# Side-chain changes in a nanobody modelled against a RelE/ParE toxin

The target is a type II toxin-antitoxin system RelE/ParE family toxin from Pseudomonadota.

Target sequence: MDLPKTLQSRYISLTLRMKTDGANLGEPHTQPLGGGLFELRLKGAEGIARVFYCTLVGRRIVMLHSFIKKSQKTPPKERRIAETRMKEVKNEH

Starting nanobody, numbered sequentially along the chain: EVQLVESGGGLVQPGGSLRLSCAASGRTFSRSDMAWFRQAPGQEREFVAGISSNGIIVLYADSVRGRFTNSRDNSKNTLYLQMNSLRAEDTAVYYCAATPPLVIFPFDDPSVYDYWGQGTLVTVSS

All structures and outcomes here are computed from models of the binding interface, not measured.

## Arg56, Ser103, Val106 and Leu107

The nanobody receives arginine in place of Ile56 (CDR2) and, in CDR3, serine in place of Val103, valine in place of Pro106 and leucine in place of Phe107. The calculation strongly disfavors this mutant. No reliable pose emerges, so the cause is uncertain, but Ile56 originally lies against target residues Leu64 to Ser66, Pro106 against target Leu16, and Phe107 against target Tyr11.

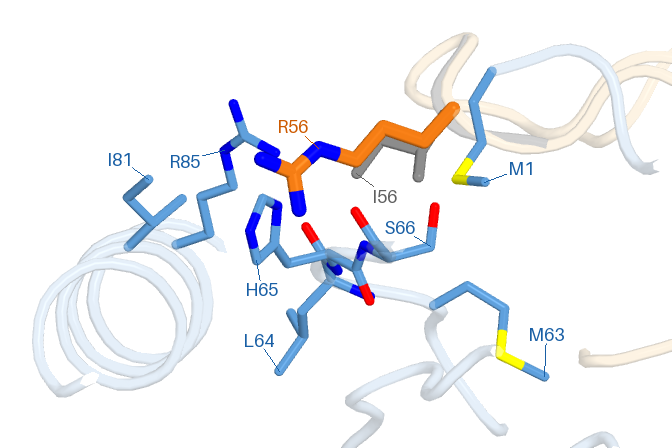
Arg56 overlaid on the earlier pose near target Leu64, His65 and Ser66, with the old side chain gray, the new orange and the target blue. The close-ups each come from a single predicted structure, whose polar contacts are dashed; the text goes by what most predictions agree on, which may be fewer bonds.

## Ser56, Leu57, Lys58 and Ile105

Serine in place of Ile56, leucine in place of Ile57, lysine in place of Val58 and isoleucine in place of Phe105 are together predicted to be helpful, giving a new incumbent. Leu57 keeps target Leu3 and Tyr11 and also reaches Met63 and Ser66. Ser56 and Lys58 preserve backbone pairing with the target's N-terminus, which needs no particular side chain. Ile105 exchanges packing on target Lys19 for a backbone hydrogen bond to Thr15.

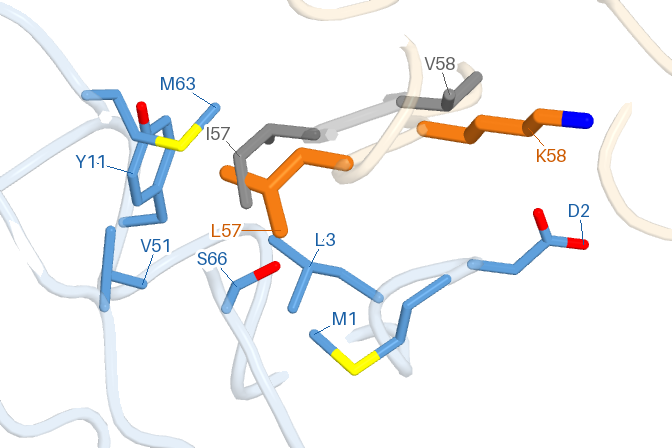
Leu57 and Lys58 with target Met1, Asp2, Leu3 and Tyr11.

## Thr54, Tyr104 and Leu106

The calculation favors threonine in place of Asn54, tyrosine in place of Ile104 and leucine in place of Pro106, and all are kept. Tyr104 moves from the target's Thr15 and Ile61 to its Val62, Arg85 and Val89. Leu106, which has the backbone NH that proline lacks, hydrogen-bonds to target Tyr11. These gains may outweigh the loss of Asn54's bond to target Leu64.

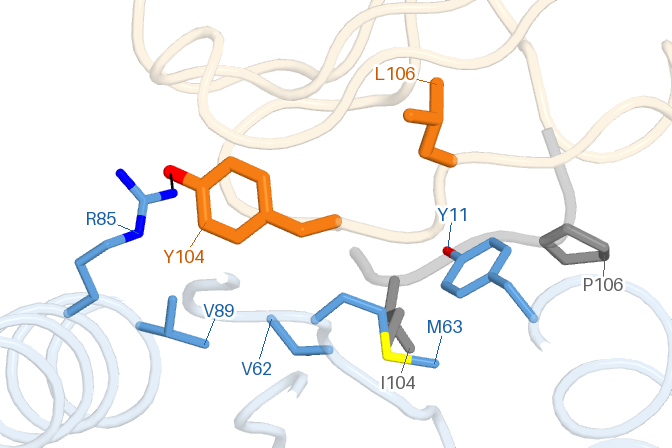
Tyr104 and Leu106, old binder overlaid, with target Tyr11, Val62, Arg85 and Val89.

## Gln102 and Asp112

In CDR3, glutamine in place of Leu102 with aspartate in place of Val112 is predicted to be harmful. Residue 102 leaves the target's Glu92 and His93 for its Arg60. Asp112 forms a salt bridge with target Lys19, apparently too little compensation for the lost leucine packing.

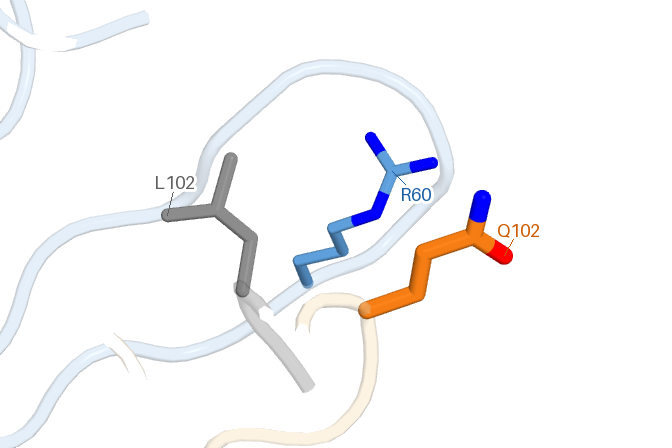
Gln102, old binder overlaid, beside target Arg60.

## Trp53 and Ala99

Tryptophan in place of Ser53, with alanine in place of Thr99, is favored by the calculation and becomes the incumbent. Serine's hydrogen bond to target Arg85 gives way to a large ring covering target Val62 and Val89 and bonding to the Met63 backbone. Residue 99 has no lasting target contact in either form, so hydrophobic burial by Trp53 is the likelier explanation.

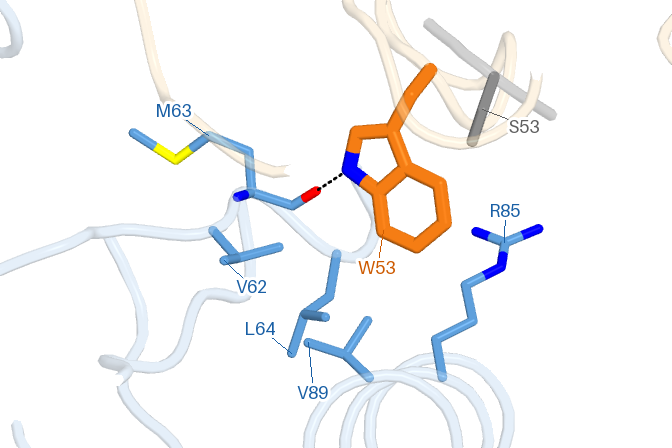
Trp53 with target Val62, Met63 and Val89.

## Glu57, Asp104 and Thr108

Glutamate in place of Leu57, aspartate in place of Tyr104 and threonine in place of Asp108 are predicted to be very harmful, leaving no dependable pose. In the incumbent, Leu57 touches target Leu3 and Tyr11, while Tyr104 now rests on target Thr15, Lys19, Ile61 and Met63. Carboxylates probably suit these largely nonpolar surfaces poorly.

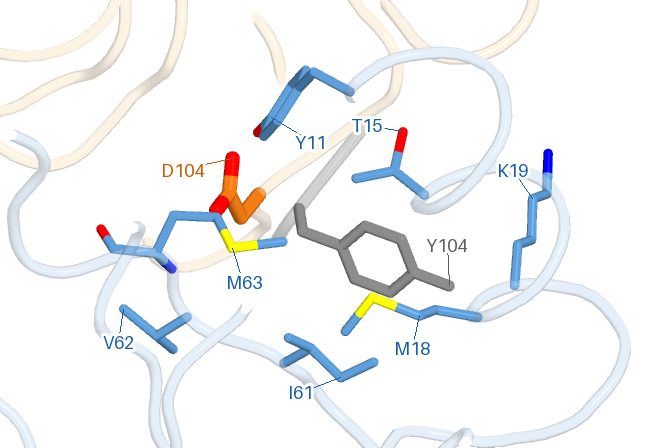
Asp104 overlaid on the earlier pose near target Thr15, Lys19, Ile61 and Met63.

## Tyr59 and Ile106

The calculation disfavors tyrosine in place of Leu59 combined with isoleucine in place of Leu106. Tyr59 gains target Leu3 but loses Ile12. Ile106 retains only target Leu16, where leucine also reaches Thr15 and Lys19. Either change may loosen the fit along this target helix.

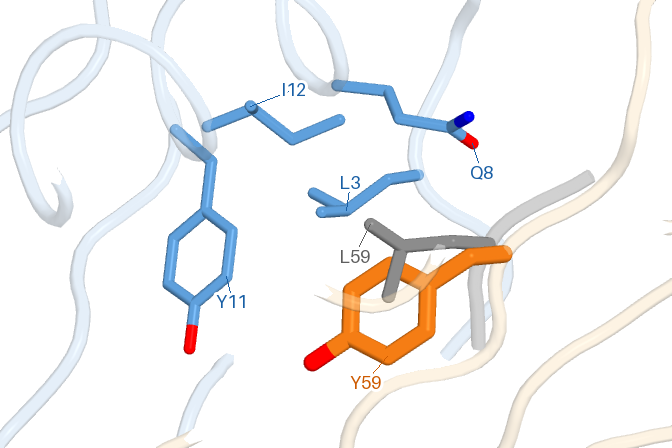
Tyr59 with target Leu3, Gln8, Tyr11 and Ile12.

## Asp54, Gln58 and Trp59

A mutant with aspartate in place of Thr54, glutamine in place of Lys58 and tryptophan in place of Leu59 is heavily disfavored. Its pose is unresolved. Tryptophan may crowd leucine's site against target Gln8, Tyr11 and Ile12, although Thr54's packing on target Arg85 and Lys58's on target Met1 and Asp2 are also at stake.

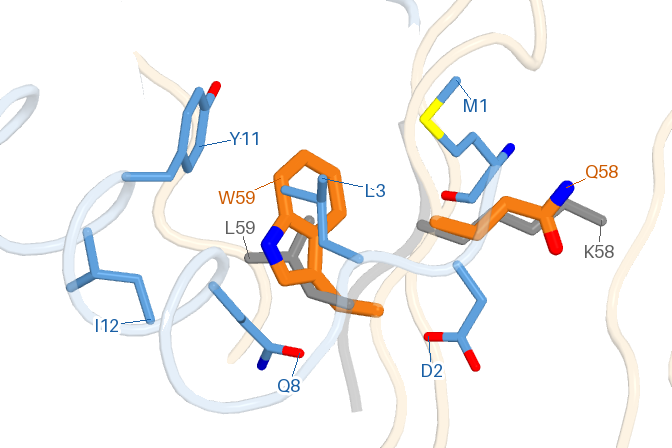
Gln58 and Trp59 near target Met1, Asp2, Gln8 and Tyr11.

## Glu53 and Trp102

Glutamate in place of Trp53 and tryptophan in place of Leu102 are predicted to be markedly harmful. Glu53 gains a salt bridge to target Arg85, and Trp102 lies along target Glu88, Val89 and Glu92. Neither still covers target Val62, suggesting that this hydrophobic contact matters more than the charge pair.

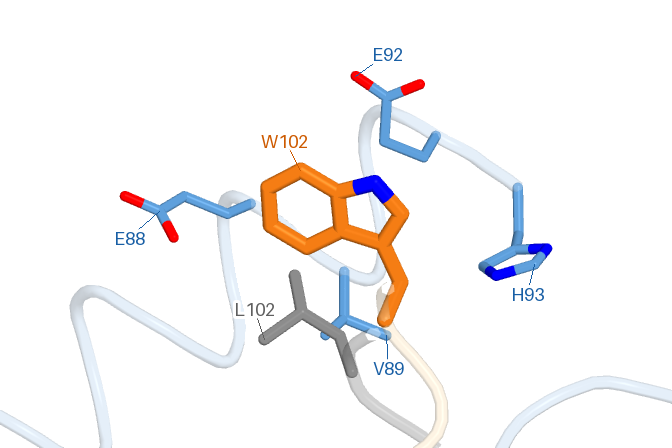
Trp102, old binder overlaid, with target Glu88, Val89 and Glu92.

## Val54, Tyr59 and Trp104

The calculation strongly disfavors valine in place of Thr54, tyrosine in place of Leu59 and tryptophan in place of Tyr104. Val54 and Trp104 keep their predecessors' contacts. Tyr59 hydrogen-bonds to target Tyr11 but again loses Ile12, and the binder's Ser56 loses its bond to the target Ser66 backbone. These modest shifts do not explain so large a decline.

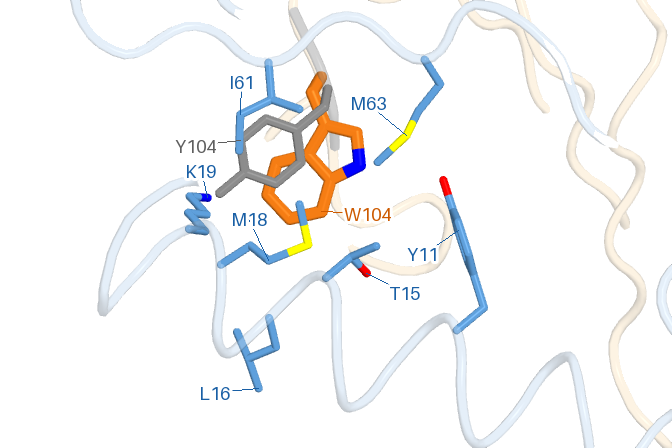
Trp104 with target Thr15, Lys19, Ile61 and Met63.

## Arg104 and Val108

Arginine in place of Tyr104 with valine in place of Asp108 is predicted to be helpful, and this mutant takes over as incumbent. Arg104 makes no persistent contact, but neighboring Ile105 settles onto target Thr15 and Ile61, which tyrosine vacates. Val108 packs against target Ile12, which aspartate only grazes, plausibly a better match for that nonpolar side chain.

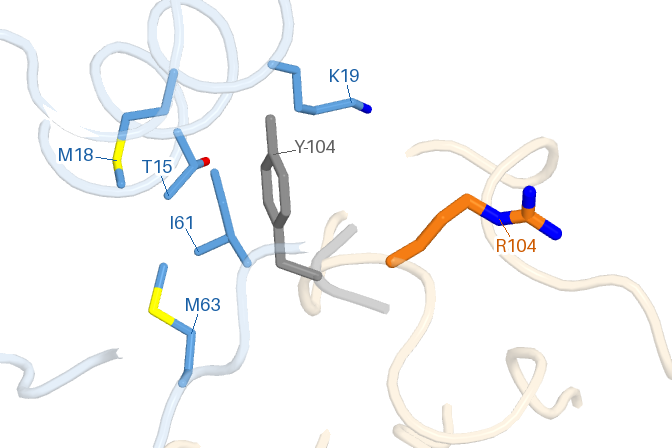
Arg104 near target Thr15, Lys19, Ile61 and Met63.

## Gly101 and Tyr104

Glycine in place of Pro101 with tyrosine in place of Arg104 is disfavored by the calculation. Gly101 merely brushes target Arg60 and His93, as Tyr104 does target Ile61 to Met63. Pro101 has no stable target contact to lose, so its removal may instead make CDR3 too flexible.

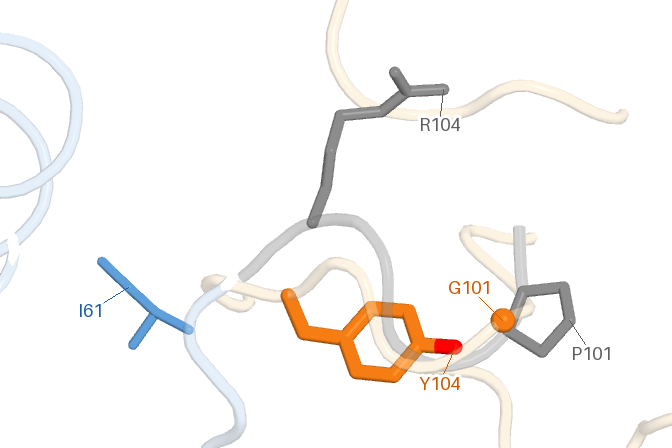
Tyr104 and Gly101 near target Ile61.

## Tyr104 and Glu112

Tyrosine in place of Arg104, paired with glutamate in place of Val112, is predicted to be harmless but no improvement, so the incumbent stays. Tyr104 touches target Val62 and hydrogen-bonds to Met63 and His93, while Glu112 forms a salt bridge with target Lys19. Added contacts evidently need not bring a net gain.

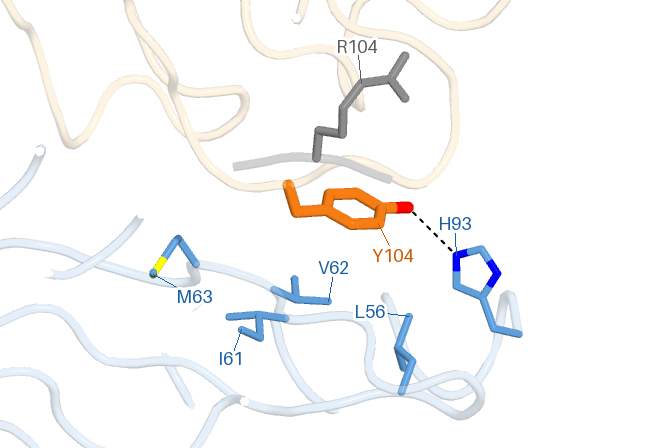
Tyr104, old binder overlaid, with target Val62, Met63 and His93.

## Ala53, Gln59 and Ala103

Alanine in place of Trp53, glutamine in place of Leu59 and alanine in place of Val103 are predicted to be severely harmful. No trustworthy pose remains. Val103 is peripheral, so likelier causes are the missing ring over target Val62 and Val89 and a polar amide facing target Leu3 and Tyr11.

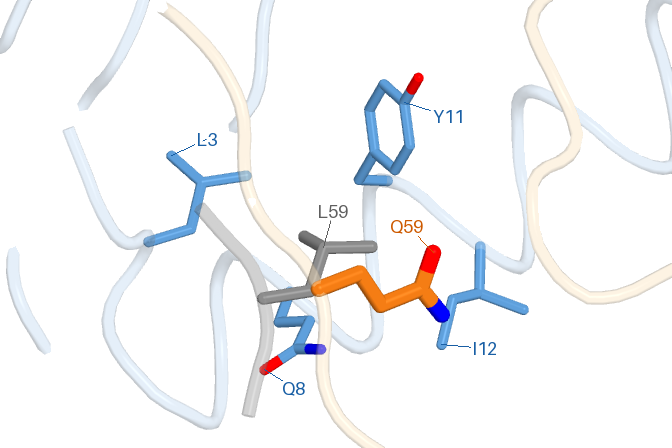
Gln59 near target Leu3, Gln8 and Tyr11.

## Lys56, Ile57, Met58 and Ile102

The calculation sharply disfavors lysine in place of Ser56, isoleucine in place of Leu57, methionine in place of Lys58 and isoleucine in place of Leu102. Lys56 brings positive charge close to target Arg85, and backbone pairing with target Met1 disappears. Ile57 loses target Leu3, while Ile102 abandons target Val62 and Val89 for Arg60. Repulsion and poorer packing could both contribute.

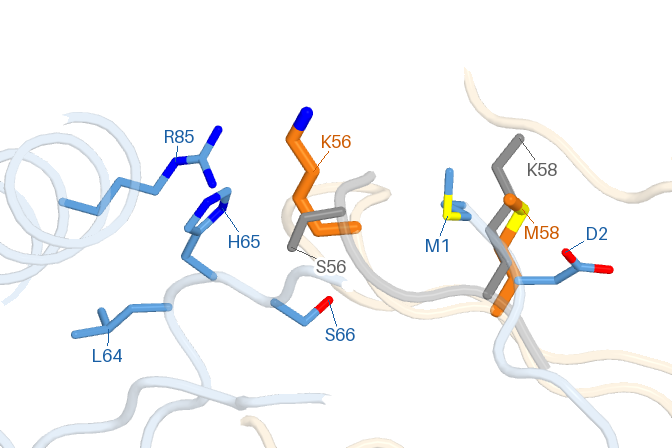
Lys56 and Met58 with target Met1, Asp2, Ser66 and Arg85.

## Gly102 and Asn112

Glycine in place of Leu102 with asparagine in place of Val112 is predicted to be very harmful. Residue 112 only skims target Lys19 in either form, whereas glycine has no side chain to cover target Val62 and Val89, the more probable cause. The binder's framework Asp62 also loses its salt bridge to target Lys5.

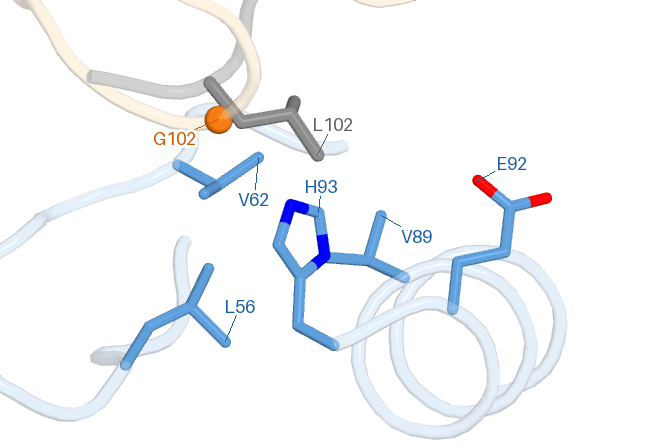
Gly102 near target Val62, Val89 and His93.

## Gln55 and Arg59

Glutamine in place of Gly55 and arginine in place of Leu59 are strongly disfavored by the calculation. Without a credible pose, explanations are tentative. Arginine would put charge against target Leu3 and Tyr11, and glutamine might strain CDR2 where glycine passes target Met1.

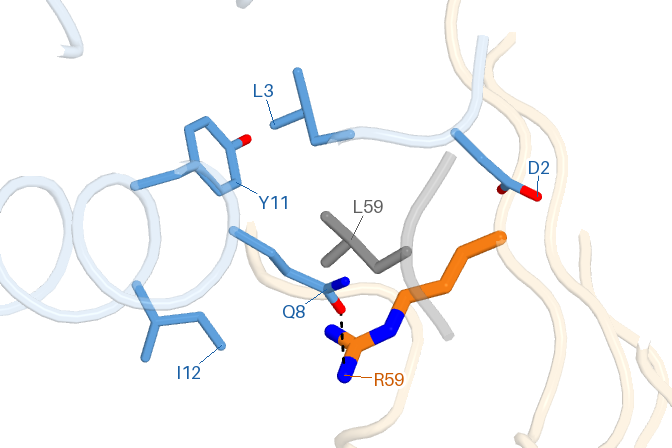
Arg59 near target Leu3, Gln8 and Tyr11.

## Arg57, Val102 and Ile108

The calculation predicts substantial harm from arginine in place of Leu57, valine in place of Leu102 and isoleucine in place of Val108. The mutant cannot be placed with confidence. Arg57 introduces charge where leucine meets target Leu3 and Tyr11, and the shorter Val102 may fall short of target Val62 and Val89. Ile108 adds bulk near target Ile12, with unknown effect.

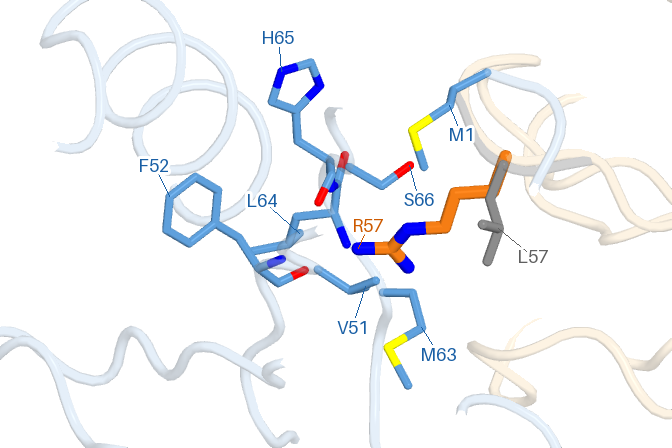
Arg57 overlaid on the earlier pose near target Met63, Leu64 and Ser66.

## The resulting design

The best design is the mutant that introduced Arg104 and Val108. It also carries Trp53, Thr54, Ser56, Leu57, Lys58, Ala99, Ile105 and Leu106. The calculation greatly favors it over the start and models its interface with confidence.

Final sequence: EVQLVESGGGLVQPGGSLRLSCAASGRTFSRSDMAWFRQAPGQEREFVAGISWTGSLKLYADSVRGRFTNSRDNSKNTLYLQMNSLRAEDTAVYYCAAAPPLVRILFVDPSVYDYWGQGTLVTVSS

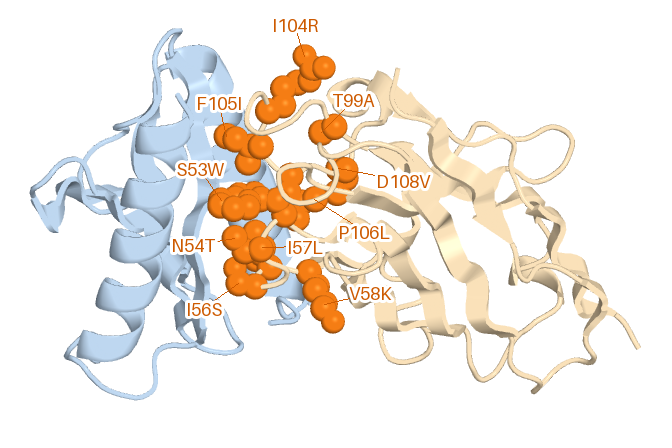
The final complex, with the target pale blue, the binder pale orange and changed side chains as orange spheres.

## What the predictions favor

Because every mutant combines changes, preferences at single positions are inferences. The predictions favor hydrophobic coverage of target Val62 and Val89 by the binder's Trp53 and Leu102, and of target Leu3 and Tyr11 by its Leu57 and Leu59. Aliphatic residues suit binder positions 105, against target Thr15, Ile61 and Met63, and 108, against target Ile12. Phe107 covers target Ile12 and Leu16, while position 104 needs no steady contact.

Polar anchors complete the modelled interface. The binder's Ser56 and Lys58 pair through their backbones with the target's N-terminus, its framework Tyr60 and Arg65 hydrogen-bond to target Gln8, and its Arg31 and Asp62 form salt bridges with target Glu92 and Lys5, respectively.

On the binder, the predictions argue against charge at 57, long basic side chains at 56, aromatic or polar replacements for Leu59, and giving up Trp53 or Leu102, even in exchange for a new salt bridge.